# Minibinder designs against an HpaII family restriction endonuclease

The target was an HpaII family restriction endonuclease from Sphingobacteriaceae, possibly a single domain of it.

Target sequence: MYIFVTMLQGLKALYIVIRNGEAICFETNLRAFVRKFEEIEGESRNFDFFYRKFKRERLFKLTLSGKEYTFQKLL

Starting binder sequence: SIEELFDRAIELAEEFAEEGGGDPDKMEEAGGLFAATIILYKHIQRMKAEKDADEERIRQYEKAFRRAVRLFVEVVLS

Predicted starting complex, target first:
């Protein structure tokens, strides 16, 4: 349990994207989050876009390929 | 219920830790998924406690929580 407790104490955020009431993907690392979402949505934005956007907003929406996605940073 | 599922996830995490965990890669993956489980659960409970709780958004996050738990279980038991 100590390893998991230490990892939890160092956590900064959970990044999640929701569409049509479903979580499409989530990760605790922004680079991993962006890579995973790019695999799902080919018209996604790059890491720098999400990094700057999440610095300003913990919750925001994007329309990509005619689909509306809601992005949230938790914690 | 997500409360029961969370209890089961905690029990499994404790068993996994008592057994020394897995190799380093398995430990990292399981830890990340367990962290996601904790963060999602905490957020869901916070939303449920709000006076004007958004039931649809709560339902969305409960689905994400269930998925995180399932993935955690799959990694630990692999």
């Amino acid at each position: 349990m100590y390893i998991f407790v230490t990892m939890l104490q160092g956590l900064k955020a959970l990044y999640i994207v929701i569409r049509n009431g479903e979580a499409i993907c989530f990760e605790t690392n922004l680079r991993a989050f962006v890579r995973k979402f790019e695999e799902i949505e080919g018209e996604s934005r790059n890491f720098d876009f999400f990094y700057r956007k999440f610095k300003r907003e913990r919750l925001f929406k994007l329309t990509l390929s005619g689909k509306e996605y809601t992005f949230q940073k938790l914690l | 219920s997500i409360e029961e599922l969370f209890d089961r996830a905690i029990e499994l995490a404790e068993e996994f830790a008592e057994e020394g965990g897995g190799d380093p890669d398995k430990m990292e993956e399981a830890g990340g998924l367990f962290a996601a489980t904790i963060i999602l659960y905490k957020h869901i409970q916070r939303m449920k406690a709000e006076k004007d709780a958004d039931e649809e958004r709560i339902r969305q996050y409960e689905k994400a929580f269930r998925r995180a738990v399932r993935l955690f279980v799959e990694v630990v038991l692999s």

All structures were computed models of the binder with its target, and all binding outcomes were predictions, not measurements.

Design 1. With tyrosine 61 changed to histidine, binding was predicted to be comparable to that of the starting binder, the first parent. In the binder's third helix, Tyr61 had packed against target Ile16, Ile18 and Leu74 and hydrogen-bonded to Gln72. The smaller histidine kept the hydrogen bond but lost the packing, while binder Gln60 picked up target Ile18, possibly compensating. The parent was retained.

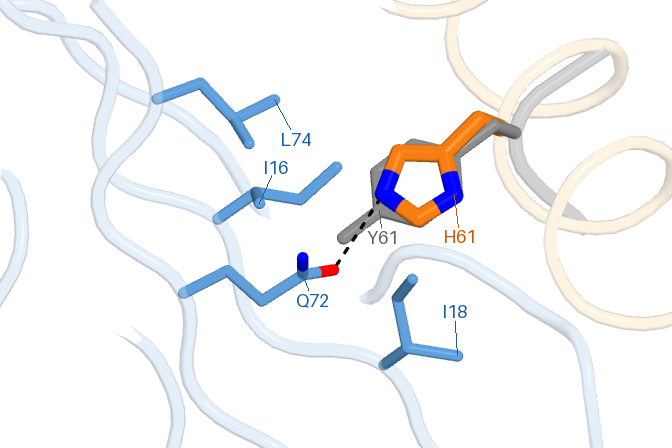
Tyrosine 61 to histidine, with the old side chain in gray, the new one in orange and target Ile16, Ile18, Gln72 and Leu74 in blue. Throughout, dashed lines are the polar contacts of just the one model drawn; only those that persist from model to model count as bonds in the text.

Design 2. Predicted affinity after substituting phenylalanine 16 to tyrosine and tyrosine 61 to leucine was about unchanged. Position 16, in the first helix, made no lasting target contact with either ring. Leu61 only grazed the tyrosine's former partners and could not hydrogen-bond to target Gln72. New packing elsewhere may have made up the difference: binder Leu40, Arg57 and Gln60 met target Leu74, Leu59 and Ile18, respectively. Neither substitution was kept.

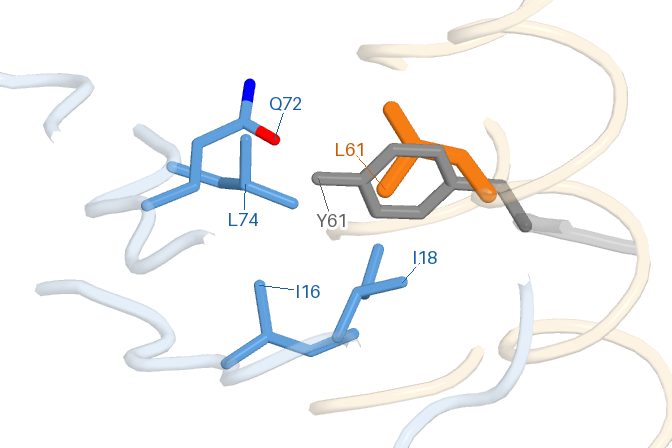
Tyrosine 61 to leucine, beside target Ile16, Ile18, Gln72 and Leu74.

Design 3. The alanine 68 to valine variant was examined for binding, and the predicted result was a loss relative to the parent. Ala68, in the third helix, had rested against Phe26 on a target strand. With valine, the binder could not be placed reliably on the target, which suggested that the space against this ring suited a methyl group and little more. Alanine stayed.

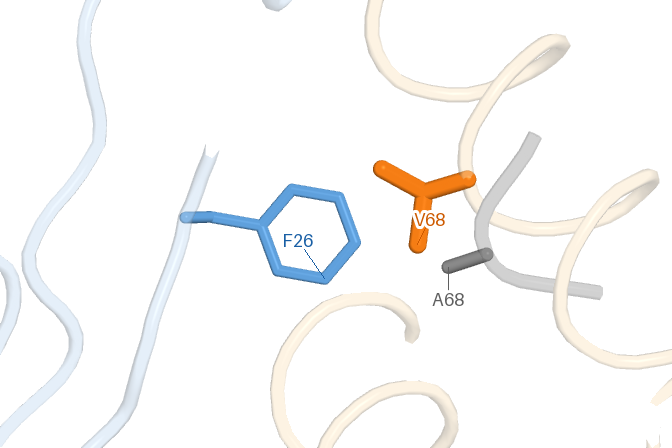
Alanine 68 to valine, beside target Phe26.

Design 4. According to the prediction, changing glutamate 28 to lysine and glycine 32 to serine made the binder better at holding the target. Both sites lay in the second helix. Position 28 had no persistent target contact before or after. Gly32 had only brushed target Thr28, whereas the serine hydroxyl could reach this loop residue and hydrogen-bonded to it. Binder Ala17 also gained packing on target Phe4, and binder Ile38 lost its contact with target Leu8. The hydrogen bond was a plausible contributor, but the substitutions were not tested separately. Both were carried into the new parent.

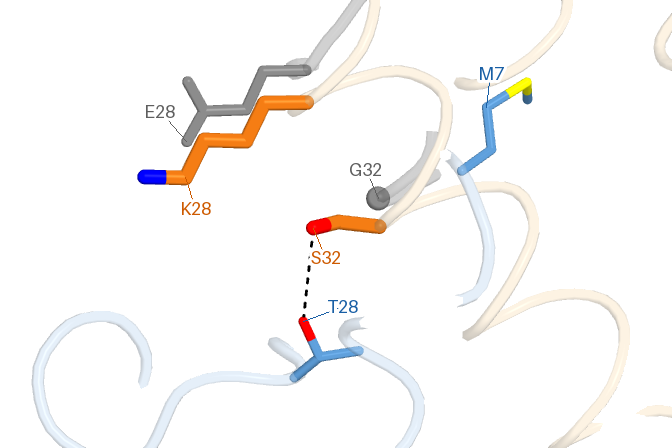
Glycine 32 to serine and glutamate 28 to lysine, with target Met7 and Thr28.

Design 5. Our model estimated that changing alanine 64 to tryptophan greatly diminished binding. Ala64, in the third helix, had lightly touched target Ile16, Ala23 and Phe26, and the variant had no dependable binding mode. Those light contacts evidently did not signal a roomy cavity, and the indole probably held the helix away from the target's strands. The substitution was dropped.

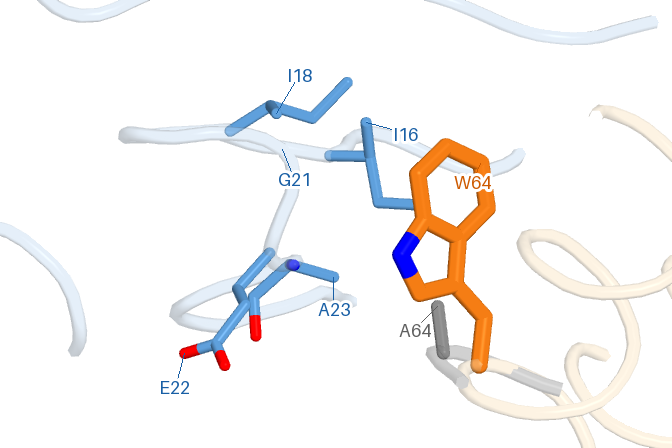
Alanine 64 to tryptophan, near target Ile16, Ile18, Gly21, Glu22 and Ala23.

Design 6. The modelled interaction of the variant combining histidine 43 to threonine with phenylalanine 72 to tryptophan lost strength against the parent. His43, in the second helix, had packed on target Leu74, while Phe72, in the third, had just reached target Met7. The variant's placement was uncertain. Threonine may have been too short, or tryptophan too bulky, and the two effects could not be separated. Neither was adopted.

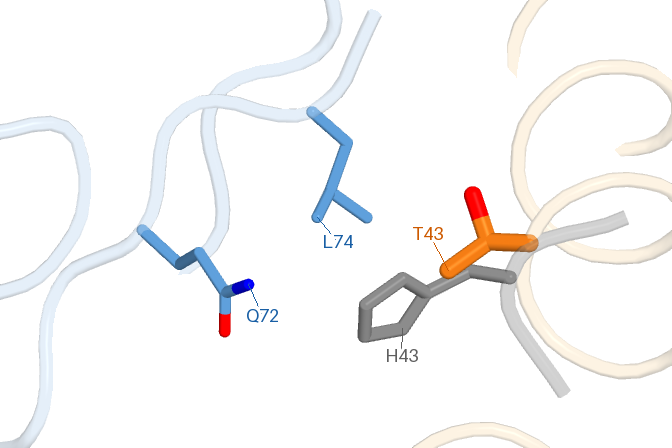
Histidine 43 to threonine, beside target Gln72 and Leu74.

Design 7. When arginine 57 was changed to leucine, binding was predicted to be poorer. From the third helix, Arg57 had hydrogen-bonded to Gln72 on a target strand. Leucine had neither the reach nor a polar group to do so, and no convincing complex emerged. This suggested that the site favored a long hydrogen-bond donor, and arginine was retained.

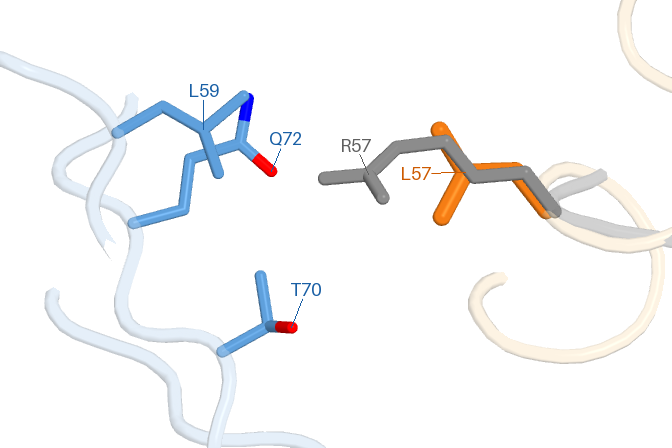
Arginine 57 to leucine, near target Leu59, Thr70 and Gln72.

Design 8. Computed affinity after substituting isoleucine 39 to tyrosine and phenylalanine 72 to tyrosine was sharply reduced. Ile39, in the second helix, had nestled among target Leu11, Leu14, Leu74 and Leu75, whereas Phe72 had only skimmed target Met7. The variant did not settle into a reliable position. A large ring with a polar tip seemed ill suited to the leucine cluster, although the change at 72 could also have contributed. Both were discarded.

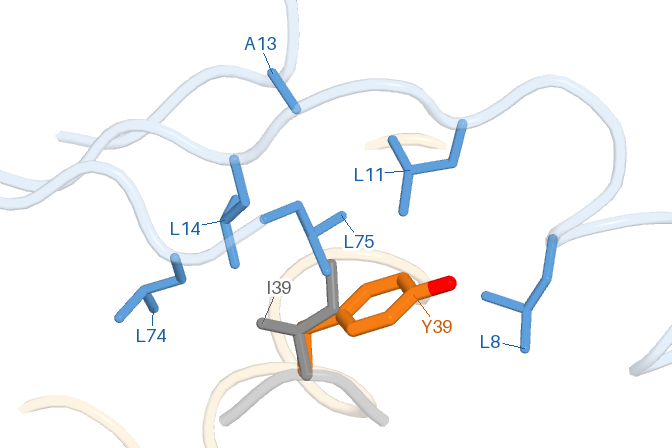
Isoleucine 39 to tyrosine, among target Leu8, Leu11, Ala13, Leu14, Leu74 and Leu75.

Design 9. Binding was assessed for phenylalanine 34 to tyrosine together with alanine 68 to leucine, and the prediction was a loss relative to the parent. Phe34, in the second helix, had packed against Phe4 and Leu8 of the target helix, and Ala68 against target Phe26. The modelled complex was unreliable. Crowding at 68 would fit the earlier valine result, but the added hydroxyl at 34 might also have been unwelcome on a nonpolar surface. The parent stood.

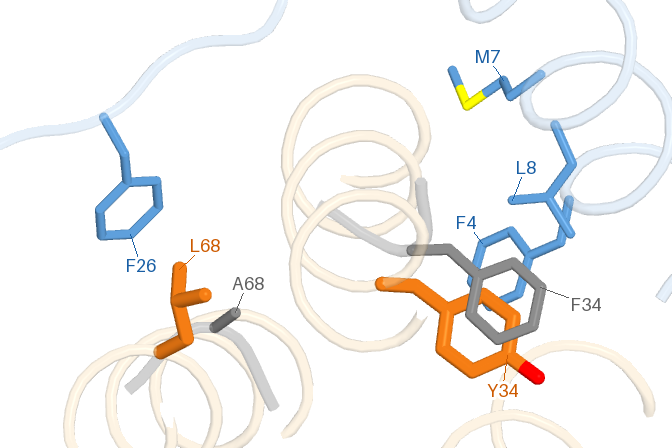
Phenylalanine 34 to tyrosine and alanine 68 to leucine, with target Phe4, Met7, Leu8 and Phe26.

Design 10. According to the prediction, changing glutamine 60 to isoleucine made the binder far better at holding the target. In the parent's third helix, Gln60 had packed only on target Gly21. Isoleucine kept that contact and added target Ile18 and Glu22, on the strands either side of the glycine. Replacing a flexible amide with a branched hydrocarbon probably buried this surface more effectively. The design became the parent.

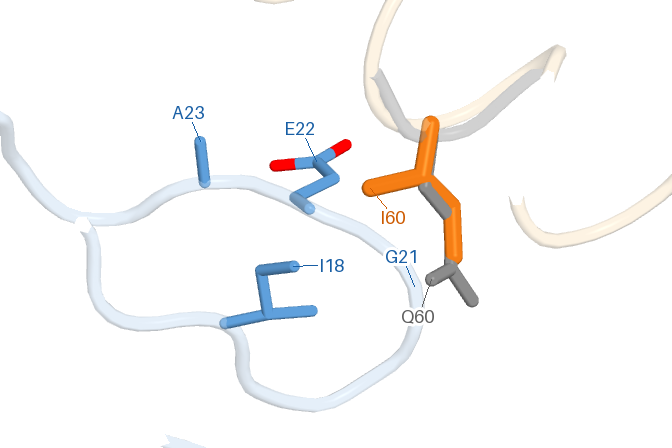
Glutamine 60 to isoleucine, beside target Ile18, Gly21, Glu22 and Ala23.

Design 11. Our model estimated that changing alanine 36 to tyrosine severely diminished binding. Ala36, in the second helix, had fitted against target Leu14 and Phe26. With tyrosine, no credible bound arrangement was found. As at position 68, alanine appeared to allow a close approach to Phe26 that a larger side chain obstructed, and it was kept.

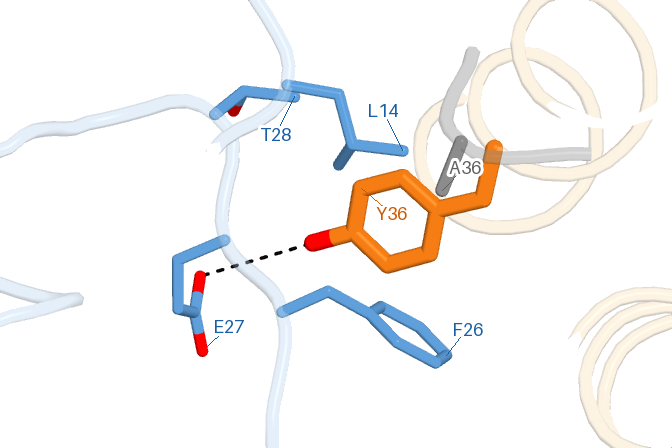
Alanine 36 to tyrosine, near target Leu14, Phe26, Glu27 and Thr28.

Design 12. The predicted interaction of the isoleucine 39 to glutamate variant lost much of its strength against the parent. Ile39 had packed on target Leu14, Leu74 and Leu75, and without it the binder's position became uncertain. Burying a carboxylate among leucines would cost it its water and offer no partner in return. Together with design 8, this pointed to a need for a moderately sized hydrophobic residue. Isoleucine remained.

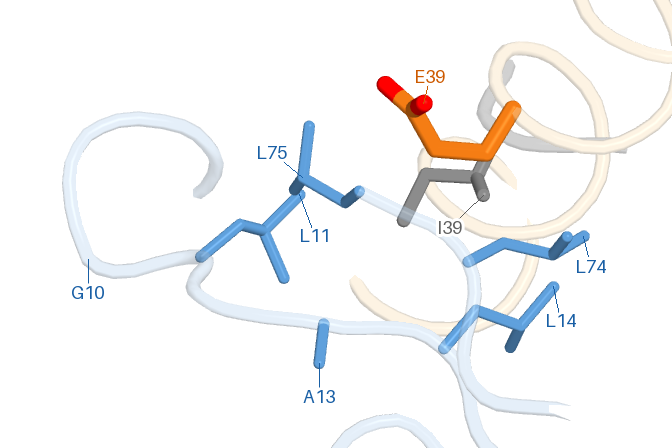
Isoleucine 39 to glutamate, among target Gly10, Leu11, Ala13, Leu14, Leu74 and Leu75.

Design 13. With arginine 67 changed to tyrosine, binding was expected to be poorer. Arg67, in the third helix, had hydrogen-bonded to the backbone of target Ala23. Tyrosine gave up that bond and packed on target Phe26 instead. The aromatic contact apparently did not replace what the guanidinium group had offered the strand backbone, so arginine was retained.

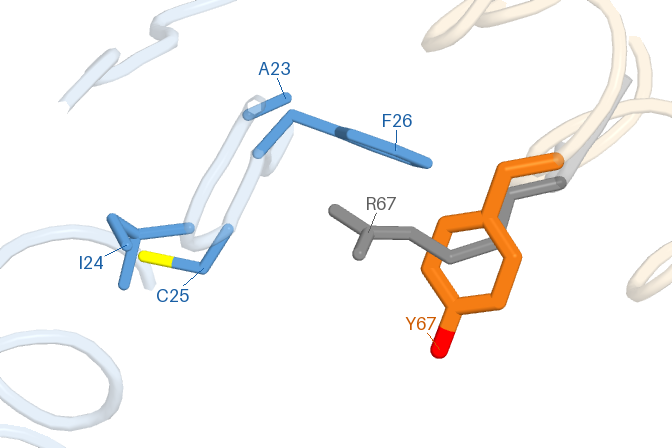
Arginine 67 to tyrosine, along target Ala23, Ile24, Cys25 and Phe26.

Design 14. Modelled affinity after substituting leucine 40 to phenylalanine was reduced. Leu40, in the second helix, had packed on target Leu14, and phenylalanine reached target Ile16 and Phe26 as well. The broader contacts did not explain the loss, though the rigid ring may have strained an already close fit. Leucine stayed.

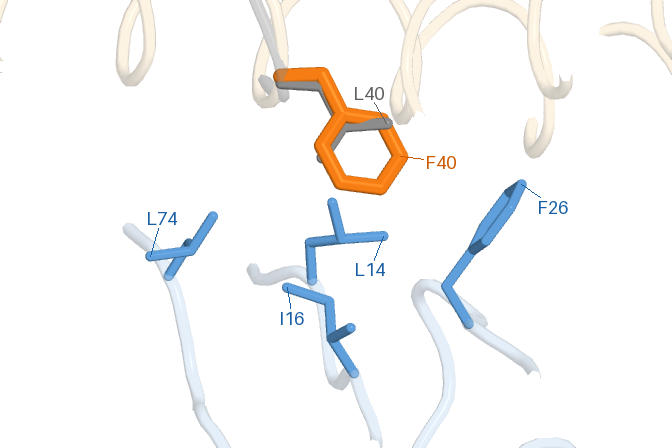
Leucine 40 to phenylalanine, beside target Leu14, Ile16, Phe26 and Leu74.

Design 15. The glycine 31 to alanine variant was examined for binding, and the computed result was parity with the parent. Gly31, in the second helix, had been in slight contact with target Met7. Alanine grazed both Met7 and Leu8 of the target without packing firmly on either. The methyl group seemed to be tolerated in this setting but added little, and it was not carried forward.

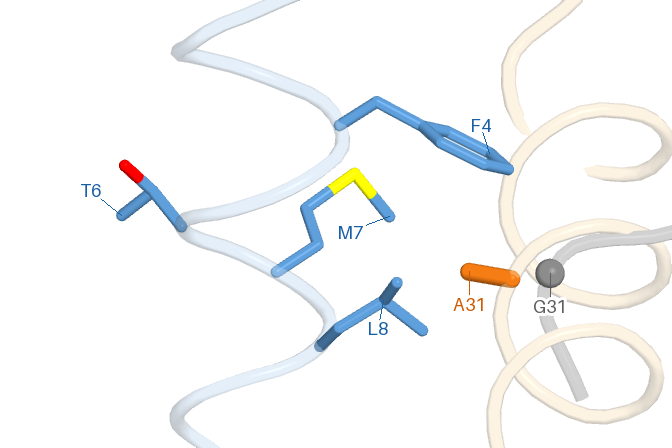
Glycine 31 to alanine, facing target Phe4, Thr6, Met7 and Leu8.

Design 16. According to the prediction, changing methionine 27 to isoleucine made the binder better at holding the target. Met27, in the second helix, had hardly touched target Ile3. Isoleucine packed against Ile3 and Thr6 of the target helix, and binder Phe16 and Phe72 both gained packing on target Met7. The shorter, stiffer side chain may have let that helix seat more closely. This design became the parent.

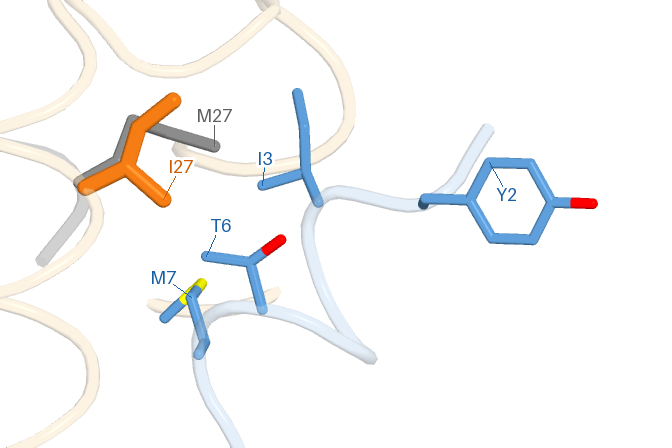
Methionine 27 to isoleucine, beside target Tyr2, Ile3, Thr6 and Met7.

Design 17. Our model estimated that changing glycine 31 to alanine, now alongside Ile27, diminished binding. Alanine packed on target Met7, which glycine had only brushed, and binder Phe16 gained contact with target Ile3. However, binder Phe34 lost target Leu8, and binder Ala35 lost target Leu11. Since the same substitution had been neutral in design 15, the closer-fitting target helix may have left no room for a methyl group without shifting. Glycine was kept.

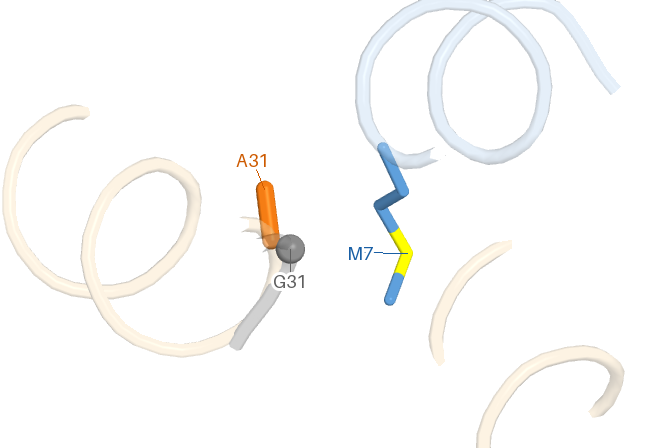
Glycine 31 to alanine, beside target Met7.

Design 18. The predicted interaction of the variant combining glutamate 56 to arginine with tyrosine 61 to phenylalanine kept about the strength of the parent's. In the third helix, Glu56 had made no stable target contact, and arginine only grazed target Gly21. Phe61 preserved the packing on target Ile16, Ile18 and Leu74 but lacked the hydroxyl that had bonded to Gln72. As in design 2, that bond appeared dispensable. Neither substitution was adopted.

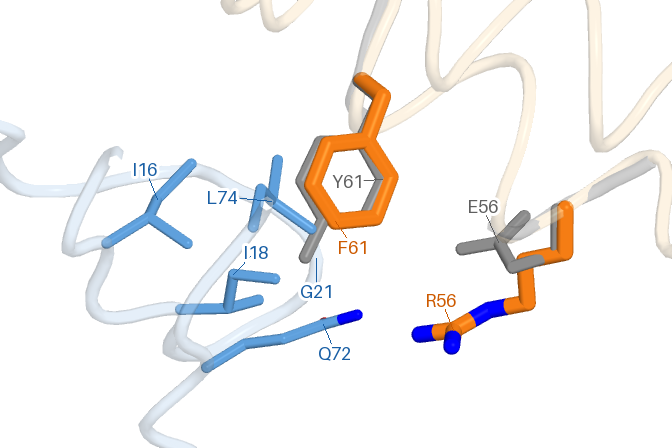
Tyrosine 61 to phenylalanine and glutamate 56 to arginine, with target Ile16, Ile18, Gly21, Gln72 and Leu74.

Design 19. When serine 32 was changed to aspartate, binding was predicted to be poorer. The hydrogen bond to target Thr28 gave way to a salt bridge with target Lys12. Meanwhile, binder Ala35 lost its packing on target Gly10 and Leu11, and binder Ile38 also lost Leu11. The new ion pair apparently did not repay the loss of the hydrogen bond and nearby packing. Serine was retained.

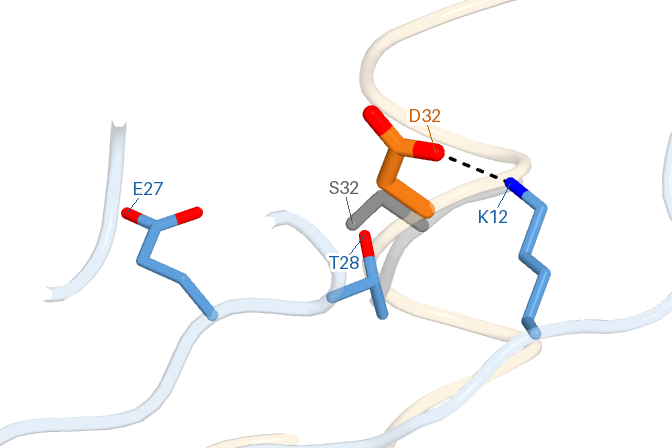
Serine 32 to aspartate, near target Lys12, Glu27 and Thr28.

The best binder overall was design 16. It differed from the start by methionine 27 to isoleucine, glutamate 28 to lysine, glycine 32 to serine and glutamine 60 to isoleucine. It was predicted to bind far better than the starting binder, and its interface was modelled with confidence.

Final binder sequence: SIEELFDRAIELAEEFAEEGGGDPDKIKEAGSLFAATIILYKHIQRMKAEKDADEERIRIYEKAFRRAVRLFVEVVLS

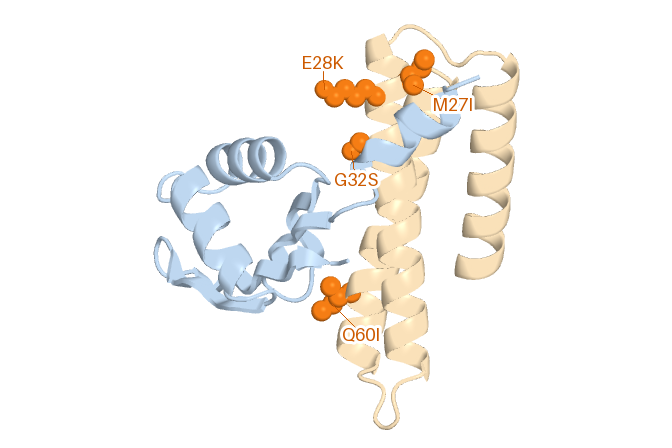
The final complex, with the target in pale blue, the binder in pale orange and the side chains that differ from the start as orange spheres.

Against this target, the predictions favored a closely fitted, mostly hydrophobic interface. Binder Ile39 sat in the cluster of target Leu11, Leu14, Leu74 and Leu75, flanked by binder Leu40 on Leu14 and His43 on Leu74. Binder Ala13, Phe16, Ala17, Phe34 and Phe72 covered the target helix. Branched hydrophobic side chains were favored at binder position 60, against target Ile18, Gly21 and Glu22, and at 27, against target Ile3 and Thr6. Position 61 was permissive, accepting histidine and, in paired substitutions, leucine or phenylalanine.

The preferred polar contacts ran from binder Ser32 to target Thr28, from binder Arg57 to target Gln72, and from binder Arg67 to the backbone of target Ala23 and Ile24. Binder Lys63 also formed a salt bridge with target Glu22, although its contribution was not tested.

The predictions favored keeping alanine at binder positions 36, 64 and 68, around target Phe26, and glycine at 31 once Ile27 was present. They argued against bulk at those sites, a negative charge at 32 or 39, phenylalanine at 40 and probably a large ring at 39. They also disfavored trading the hydrogen bonds of Arg57 or Arg67 for hydrophobic surface.